The target was an Imm42 family immunity protein from Ruminococcus, possibly a single domain of it, and the binder was a 69-residue minibinder. All structures and binding effects described here are computed and have not been tested by experiment.

Target sequence: MVIGDPYKFSIIFDRVDKWNMSINDNNGYLNLSIDSEIFPKKLINTIVNTSLFDIKNSLNNIPVDTSIYNMNTSEAFKTLYNLVYPVEFENDNDYRYELSPMALTDENAFVFAVKGKGKVKIVASILEYDYENSRYIFNDKVIEVILEQDEIAEIVNNIDDIINGYIEPEE

Starting design: MSASEELLEEAIEYLREKYGDYGPDDPEIRVYKRLLKLLFPEDNDLSADKEEDLFEVIKDRFDERVESQ

Here is the predicted structure of the unmutated complex.
Amino acid sequence: MVIGDPYKFSIIFDRVDKWNMSINDNNGYLNLSIDSEIFPKKLINTIVNTSLFDIKNSLNNIPVDTSIYNMNTSEAFKTLYNLVYPVEFENDNDYRYELSPMALTDENAFVFAVKGKGKVKIVASILEYDYENSRYIFNDKVIEVILEQDEIAEIVNNIDDIINGYIEPEE
Amino acid sequence: MSASEELLEEAIEYLREKYGDYGPDDPEIRVYKRLLKLLFPEDNDLSADKEEDLFEVIKDRFDERVESQ
């Protein structure tokens, strides 16, 4: 199933019935398509309704920060990453900027969003982990797309239709 | 020949047959075609049974979308 525009930002997923023992089990796959590219570049096994619910909540809570929105693609990604995952200090994690659910971050795939000028900037990158320093290494391969707020609202509504069909209780 | 190699050959033959028969600009057809190609990368961590199961699910989505065109 596909939610959103594969040429901008979309969610591709299916429940795999053979992997599930009951209607409440939602084992399957979930990937994104961002700027016409499958993201990440391998199929992600996940609990589909959990990942969809997390993406929906993130899309509904994207902060406004026009100064970050106006940054170039790489600078915006690094700034948003450091807000979500502050380095070695008493700063709180600001997960409001993170769109990527745990299923994606477990595969080193990071997706962030910020609002500005009445629009939404989404930036994404796959990072390499530096085991010696226990941190991710930034790179120049950052994808950027700009969505209208109405495009985000349509994605959220379509996620709600799917989640309600899977009978997962909302908290 | 391993089960994964048989699945790869089946997928290549399937895509070859269907490539000229679907609309070139349909974004969902492109997505499912690209997902089918991802089942066969060397660094895919999925087991052969899971690859086969995903192939069937994604192929069914691809076929469904092609038929709706």

The binder rested on the target through its second and third helices. Helix 2 ran from target P6 and Y7 across I12 and I38 to L43, while helix 3 lay against target W19, Y29, V16 and D14. In the loop between them, binder D45 formed a salt bridge with target K42.

## Mutant 1

P27→D and L54→F changed both helices. P27 had packed against target P6 and Y7, and L54 against target W19, Y29 and L43. The pair came out far behind the starting design in the prediction, with no reliable bound arrangement. A charge on a nonpolar patch or an oversized ring could each have been responsible.

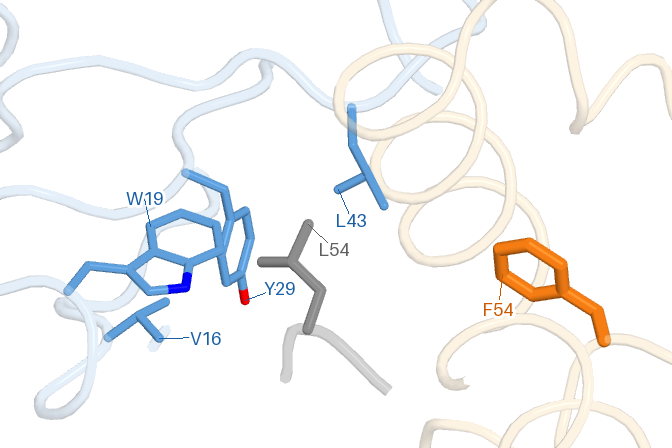
L54→F near target W19, Y29 and L43, with the mutant overlaid on the earlier pose (old side chain gray, new orange, target blue). Each close-up shows one of several predicted models, with close polar atoms joined by dashes; the text goes by what most predictions agree on, which may be fewer bonds.

## Mutant 2

V57→H replaced a valine that lay against target D14 and V16. This mutant fell far behind in the prediction and could not be placed with confidence. The larger, more polar histidine probably fitted poorly where a compact aliphatic group had sat.

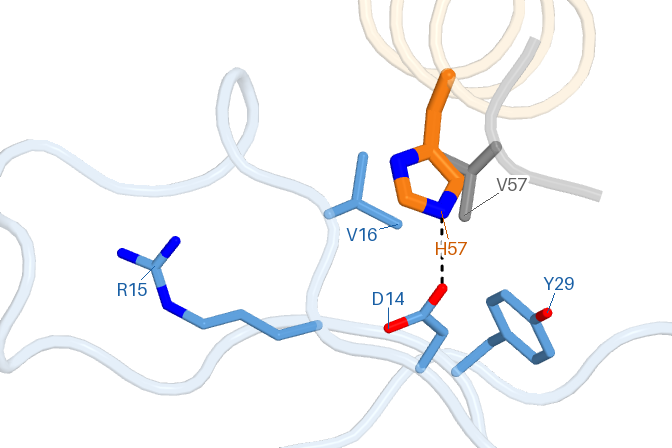
V57→H with target D14, R15, V16 and Y29.

## Mutant 3

V31→K and L35→V altered the middle of helix 2, where V31 touched target P6 and I12, and L35 touched target I12, Y29 and I38. The prediction put the pair far behind and gave no dependable pose. Lysine may have buried a charge, or valine may have been too short to reach leucine's partners.

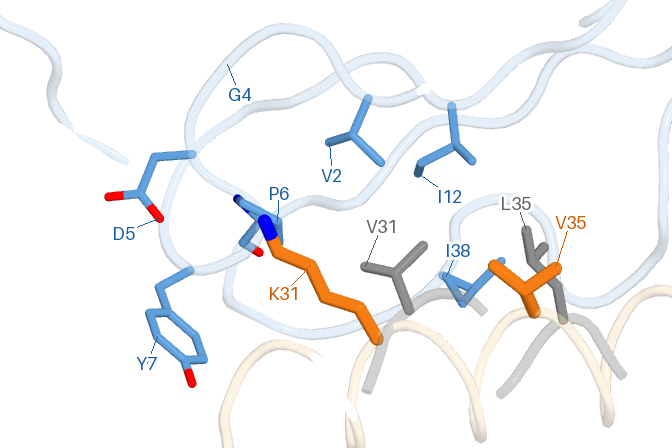
V31→K and L35→V near target P6, I12 and I38, with the mutant overlaid on the earlier pose.

## Mutant 4

D25→E lengthened a loop residue that only grazed target Y7, and L39→Y replaced a leucine resting on target L43. Together they came out far behind, with no clear predicted binding mode. Crowding by tyrosine was plausible, although neither mutation was tested alone.

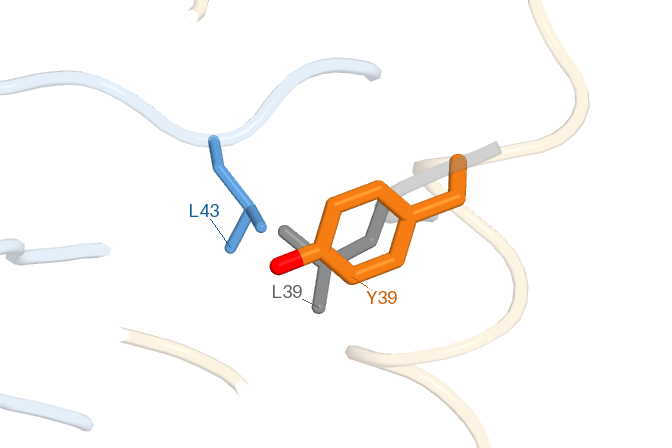
L39→Y beside target L43.

## Mutant 5

R61→E reversed the charge of an arginine that packed against target M1 and D14 and formed a salt bridge with D14. In the prediction it finished far behind. The glutamate sat near D14, suggesting that repulsion had replaced attraction. Binder D45 also lost its salt bridge to target K42, and binder K50 its hydrogen bond to target N45.

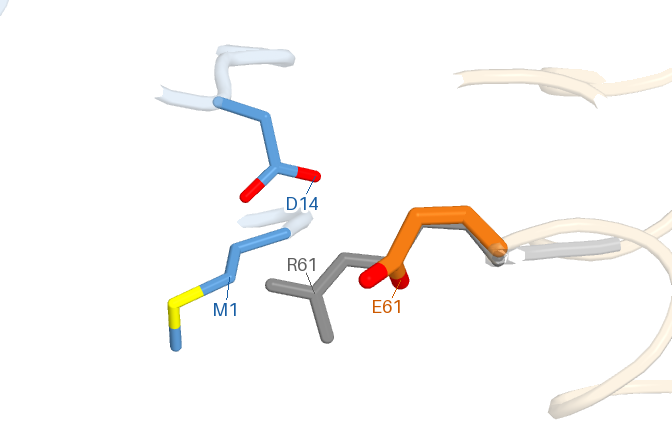
R61→E with target M1 and D14.

## Mutant 6

E28→P removed a side chain lying on target V2. R34→E replaced one that hydrogen-bonded to the backbone of target S36 and leaned on I38. The combination came out behind in the prediction. P28 made no lasting target contact, and E34 kept only the packing on I38. Either loss may have mattered, and proline can also distort a helix.

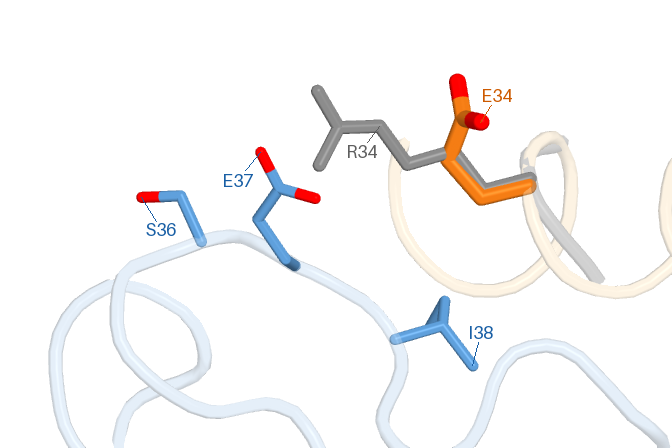
R34→E with target S36, E37 and I38.

## Mutant 7

P27→Q changed the proline against target P6 and Y7, and L38→Y changed the leucine against target I38 and K41. The predicted result was far behind the starting design, and the binder's position was uncertain. Both new residues were larger and more polar, so either might have disturbed the fit.

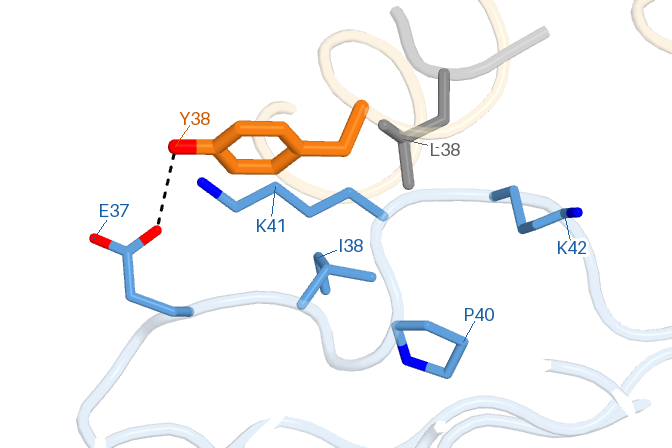
L38→Y among target I38, P40, K41 and K42.

## Mutant 8

L46→F enlarged a loop residue that just brushed target L43. K50→Q neutralized a lysine that packed on target W19 and hydrogen-bonded to target N45. This mutant came out ahead in the prediction and became the best design so far, carrying both mutations forward. F46 reached target W19, L43 and N45, while Q50 kept the W19 contact without the hydrogen bond. Added packing or the removal of a charge could have helped, but this comparison could not separate them.

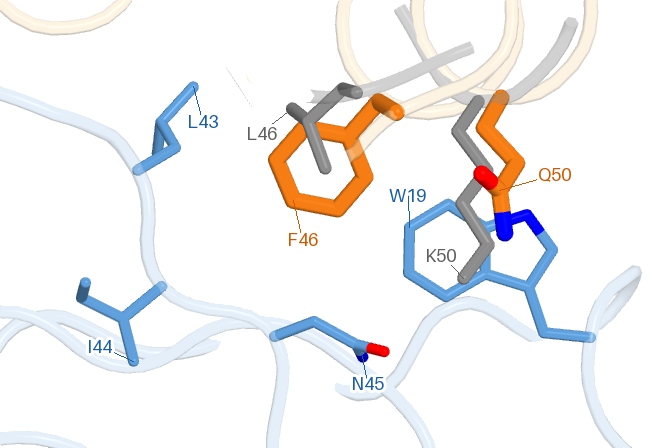
L46→F and K50→Q with target W19, L43, I44 and N45.

## Mutant 9

E28→N shortened and neutralized the glutamate on target V2. The prediction placed it behind the best design so far. N28 still touched V2, and binder L35 regained a contact with target I12, so the contacts did not explain the decline. Asparagine's lower helix propensity may have contributed.

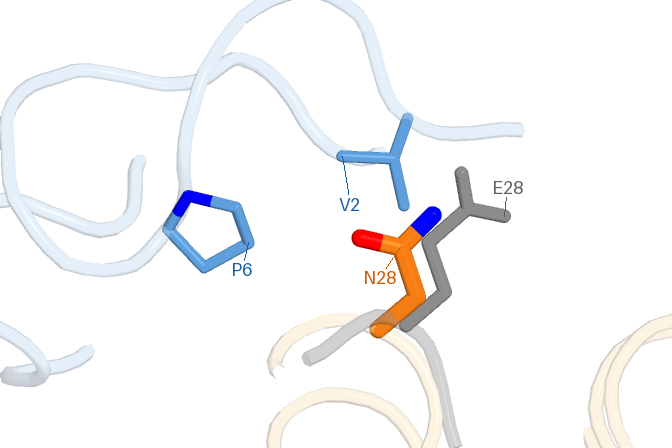
E28→N near target V2 and P6.

## Mutant 10

R34→K exchanged one basic residue for another. In the best design so far, R34 bonded to the backbone of target S36, packed on I38 and formed a salt bridge with E37. The mutant came out about level in the prediction and was not kept. Lysine preserved all these interactions, suggesting that either long, positive side chain could serve.

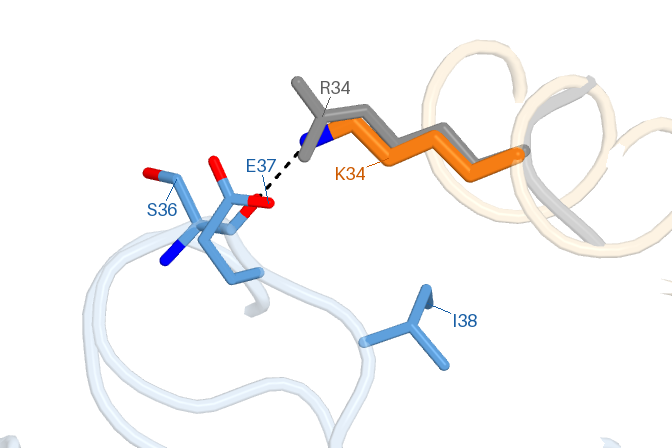
R34→K with target S36, E37 and I38.

## Mutant 11

Y32→R replaced a tyrosine hydrogen-bonded to the backbone of target M1, and V57→D replaced the valine on target D14 and V16. The pair trailed far behind in the prediction and yielded no trustworthy pose. Aspartate would have brought like charge near D14 and removed nonpolar packing, though the loss of tyrosine may also have counted.

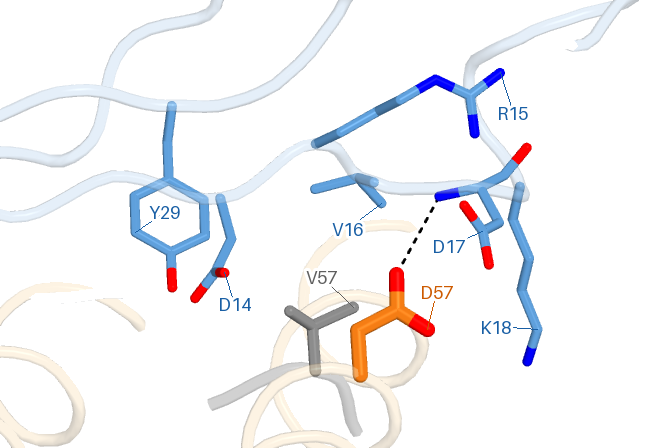
V57→D with target D14, V16, D17 and K18.

## Mutant 12

L54→Q put an amide in place of the leucine against target W19 and Y29. It came out far behind in the prediction, without a well-defined complex. Since glutamine is similar to leucine in size, the likely cause was a polar group in an aromatic, water-excluding site.

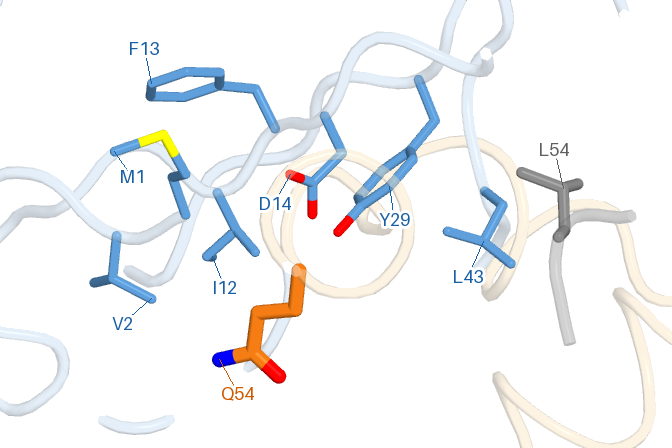
L54→Q near target Y29 and L43, with the mutant overlaid on the earlier pose.

## Mutant 13

Q50→E added a negative charge to the residue packed on target W19. The prediction left this mutant far behind and offered no reliable placement. With shape almost unchanged, charge was the probable cause, perhaps because a carboxylate is costly to shield from water against a tryptophan ring.

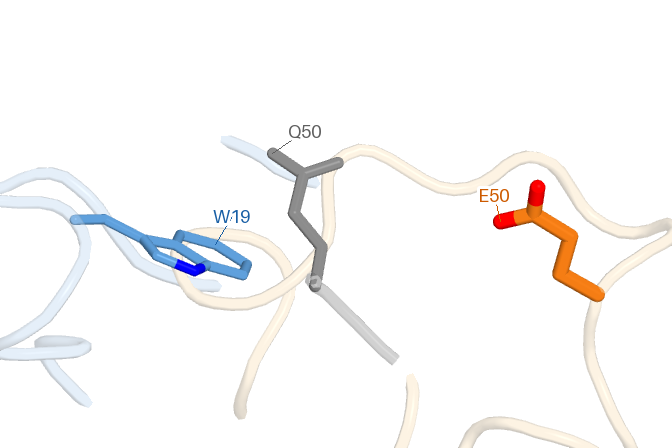
Q50→E beside target W19, with the mutant overlaid on the earlier pose.

## Mutant 14

Y32→W and R34→I replaced the residues that bonded to the backbones of target M1 and S36, respectively; R34 also paired with target E37 and touched I38. Predicted performance dropped far behind the best design so far. W32 packed on target V2 and I34 on target I38, but the hydrogen bonds and salt bridge were gone. Nonpolar packing apparently did not compensate, although each mutation's share was unknown.

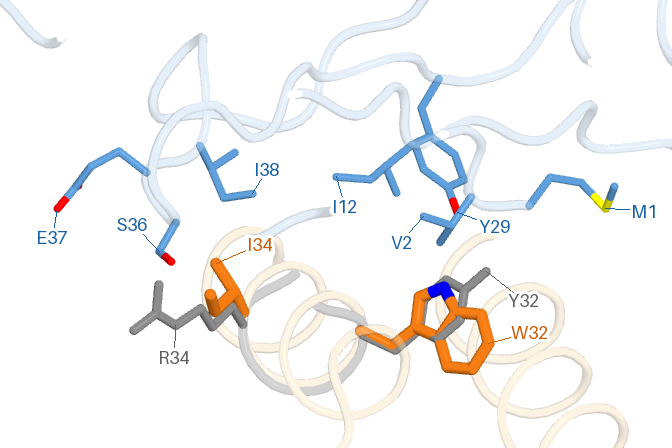
Y32→W and R34→I with target M1, V2, S36, E37 and I38.

## Mutant 15

F46→L restored the original loop residue, removing the ring that touched target W19, L43 and N45. It came out ahead in the prediction and was carried forward as the best design so far. L46 packed on target L43 and I44. Helix 2 contacts also shifted: binder Y32 and L35 gained target I12, while L35 lost target Y29 and I38. Binder D25 gained a hydrogen bond to target Y7. The smaller residue may have let the binder seat differently, and the result pointed to K50→Q as the source of the earlier gain.

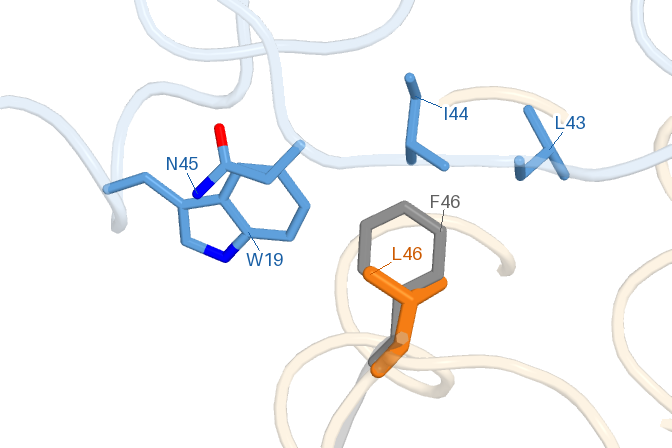
F46→L with target W19, L43, I44 and N45.

## Mutant 16

E52→Q neutralized a helix 3 residue with no persistent target contact. The prediction was essentially unchanged, and the mutation was not kept. Q52 also stayed clear of the target, which probably explained the tolerance.

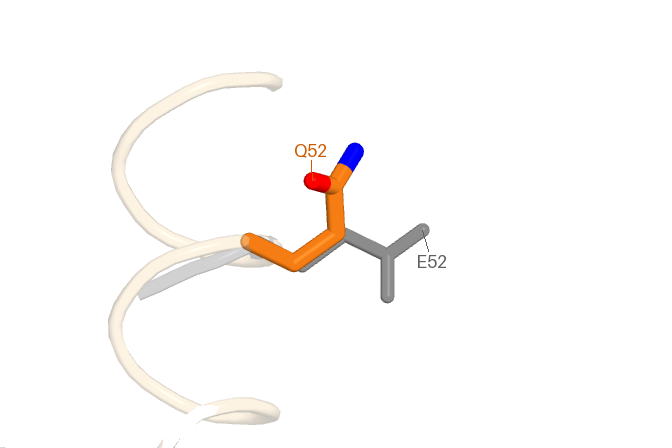
E52→Q, with no target residue close enough to be drawn.

## Mutant 17

V31→A and L38→A trimmed residues that packed on target I12 and on target K41 and K42, respectively. The pair ended far behind in the prediction. A31 touched target P6 instead of I12, and A38 only skimmed its neighbors. The alanines probably left the interface underfilled, though their effects were not separated.

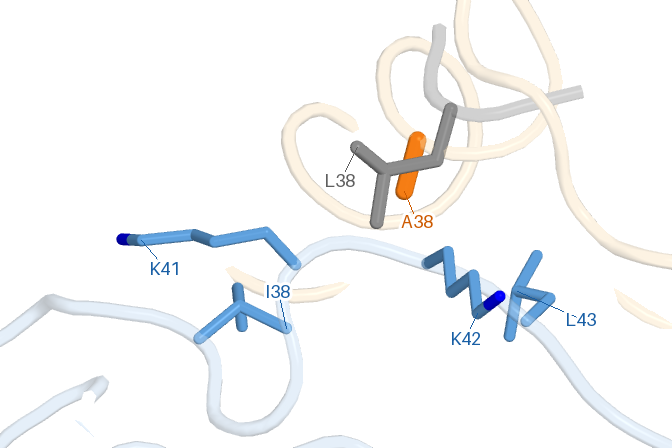
L38→A with target I38, K41, K42 and L43.

## The final design

Mutant 15 was the best overall. Its sequence was: MSASEELLEEAIEYLREKYGDYGPDDPEIRVYKRLLKLLFPEDNDLSADQEEDLFEVIKDRFDERVESQ

It differed from the start only by K50→Q, yet came out far ahead in the prediction, with a confidently modelled interface. Because both lysine and glutamate fared worse than glutamine, the site beside target W19 appeared to prefer an uncharged residue.

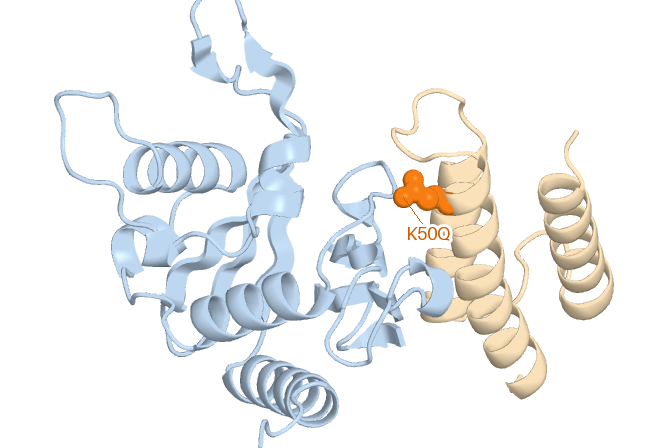
The final complex, with the target pale blue, the binder pale orange and the side chain that differs from the start as orange spheres.

## What the target wants

On binder helix 3, the predictions favored neutral Q50 against target W19, aliphatic L54 against W19 and Y29, compact V57 against D14 and V16, and positive R61 opposite D14. On helix 2, they favored glutamate over asparagine at position 28 and accepted arginine or lysine at 34, near target S36 and E37. Leucine was preferred to phenylalanine at loop position 46.

The predictions also supported keeping binder P27, V31, L35, L38 and L39 for nonpolar packing, and Y32 for its bond to target M1, although these were changed only in pairs. They argued against charge at 50, polar residues at 54 and 57, and an acid at 61. More tentatively, they disfavored bulky aromatics in place of the interface leucines and the trimming of helix 2's nonpolar face.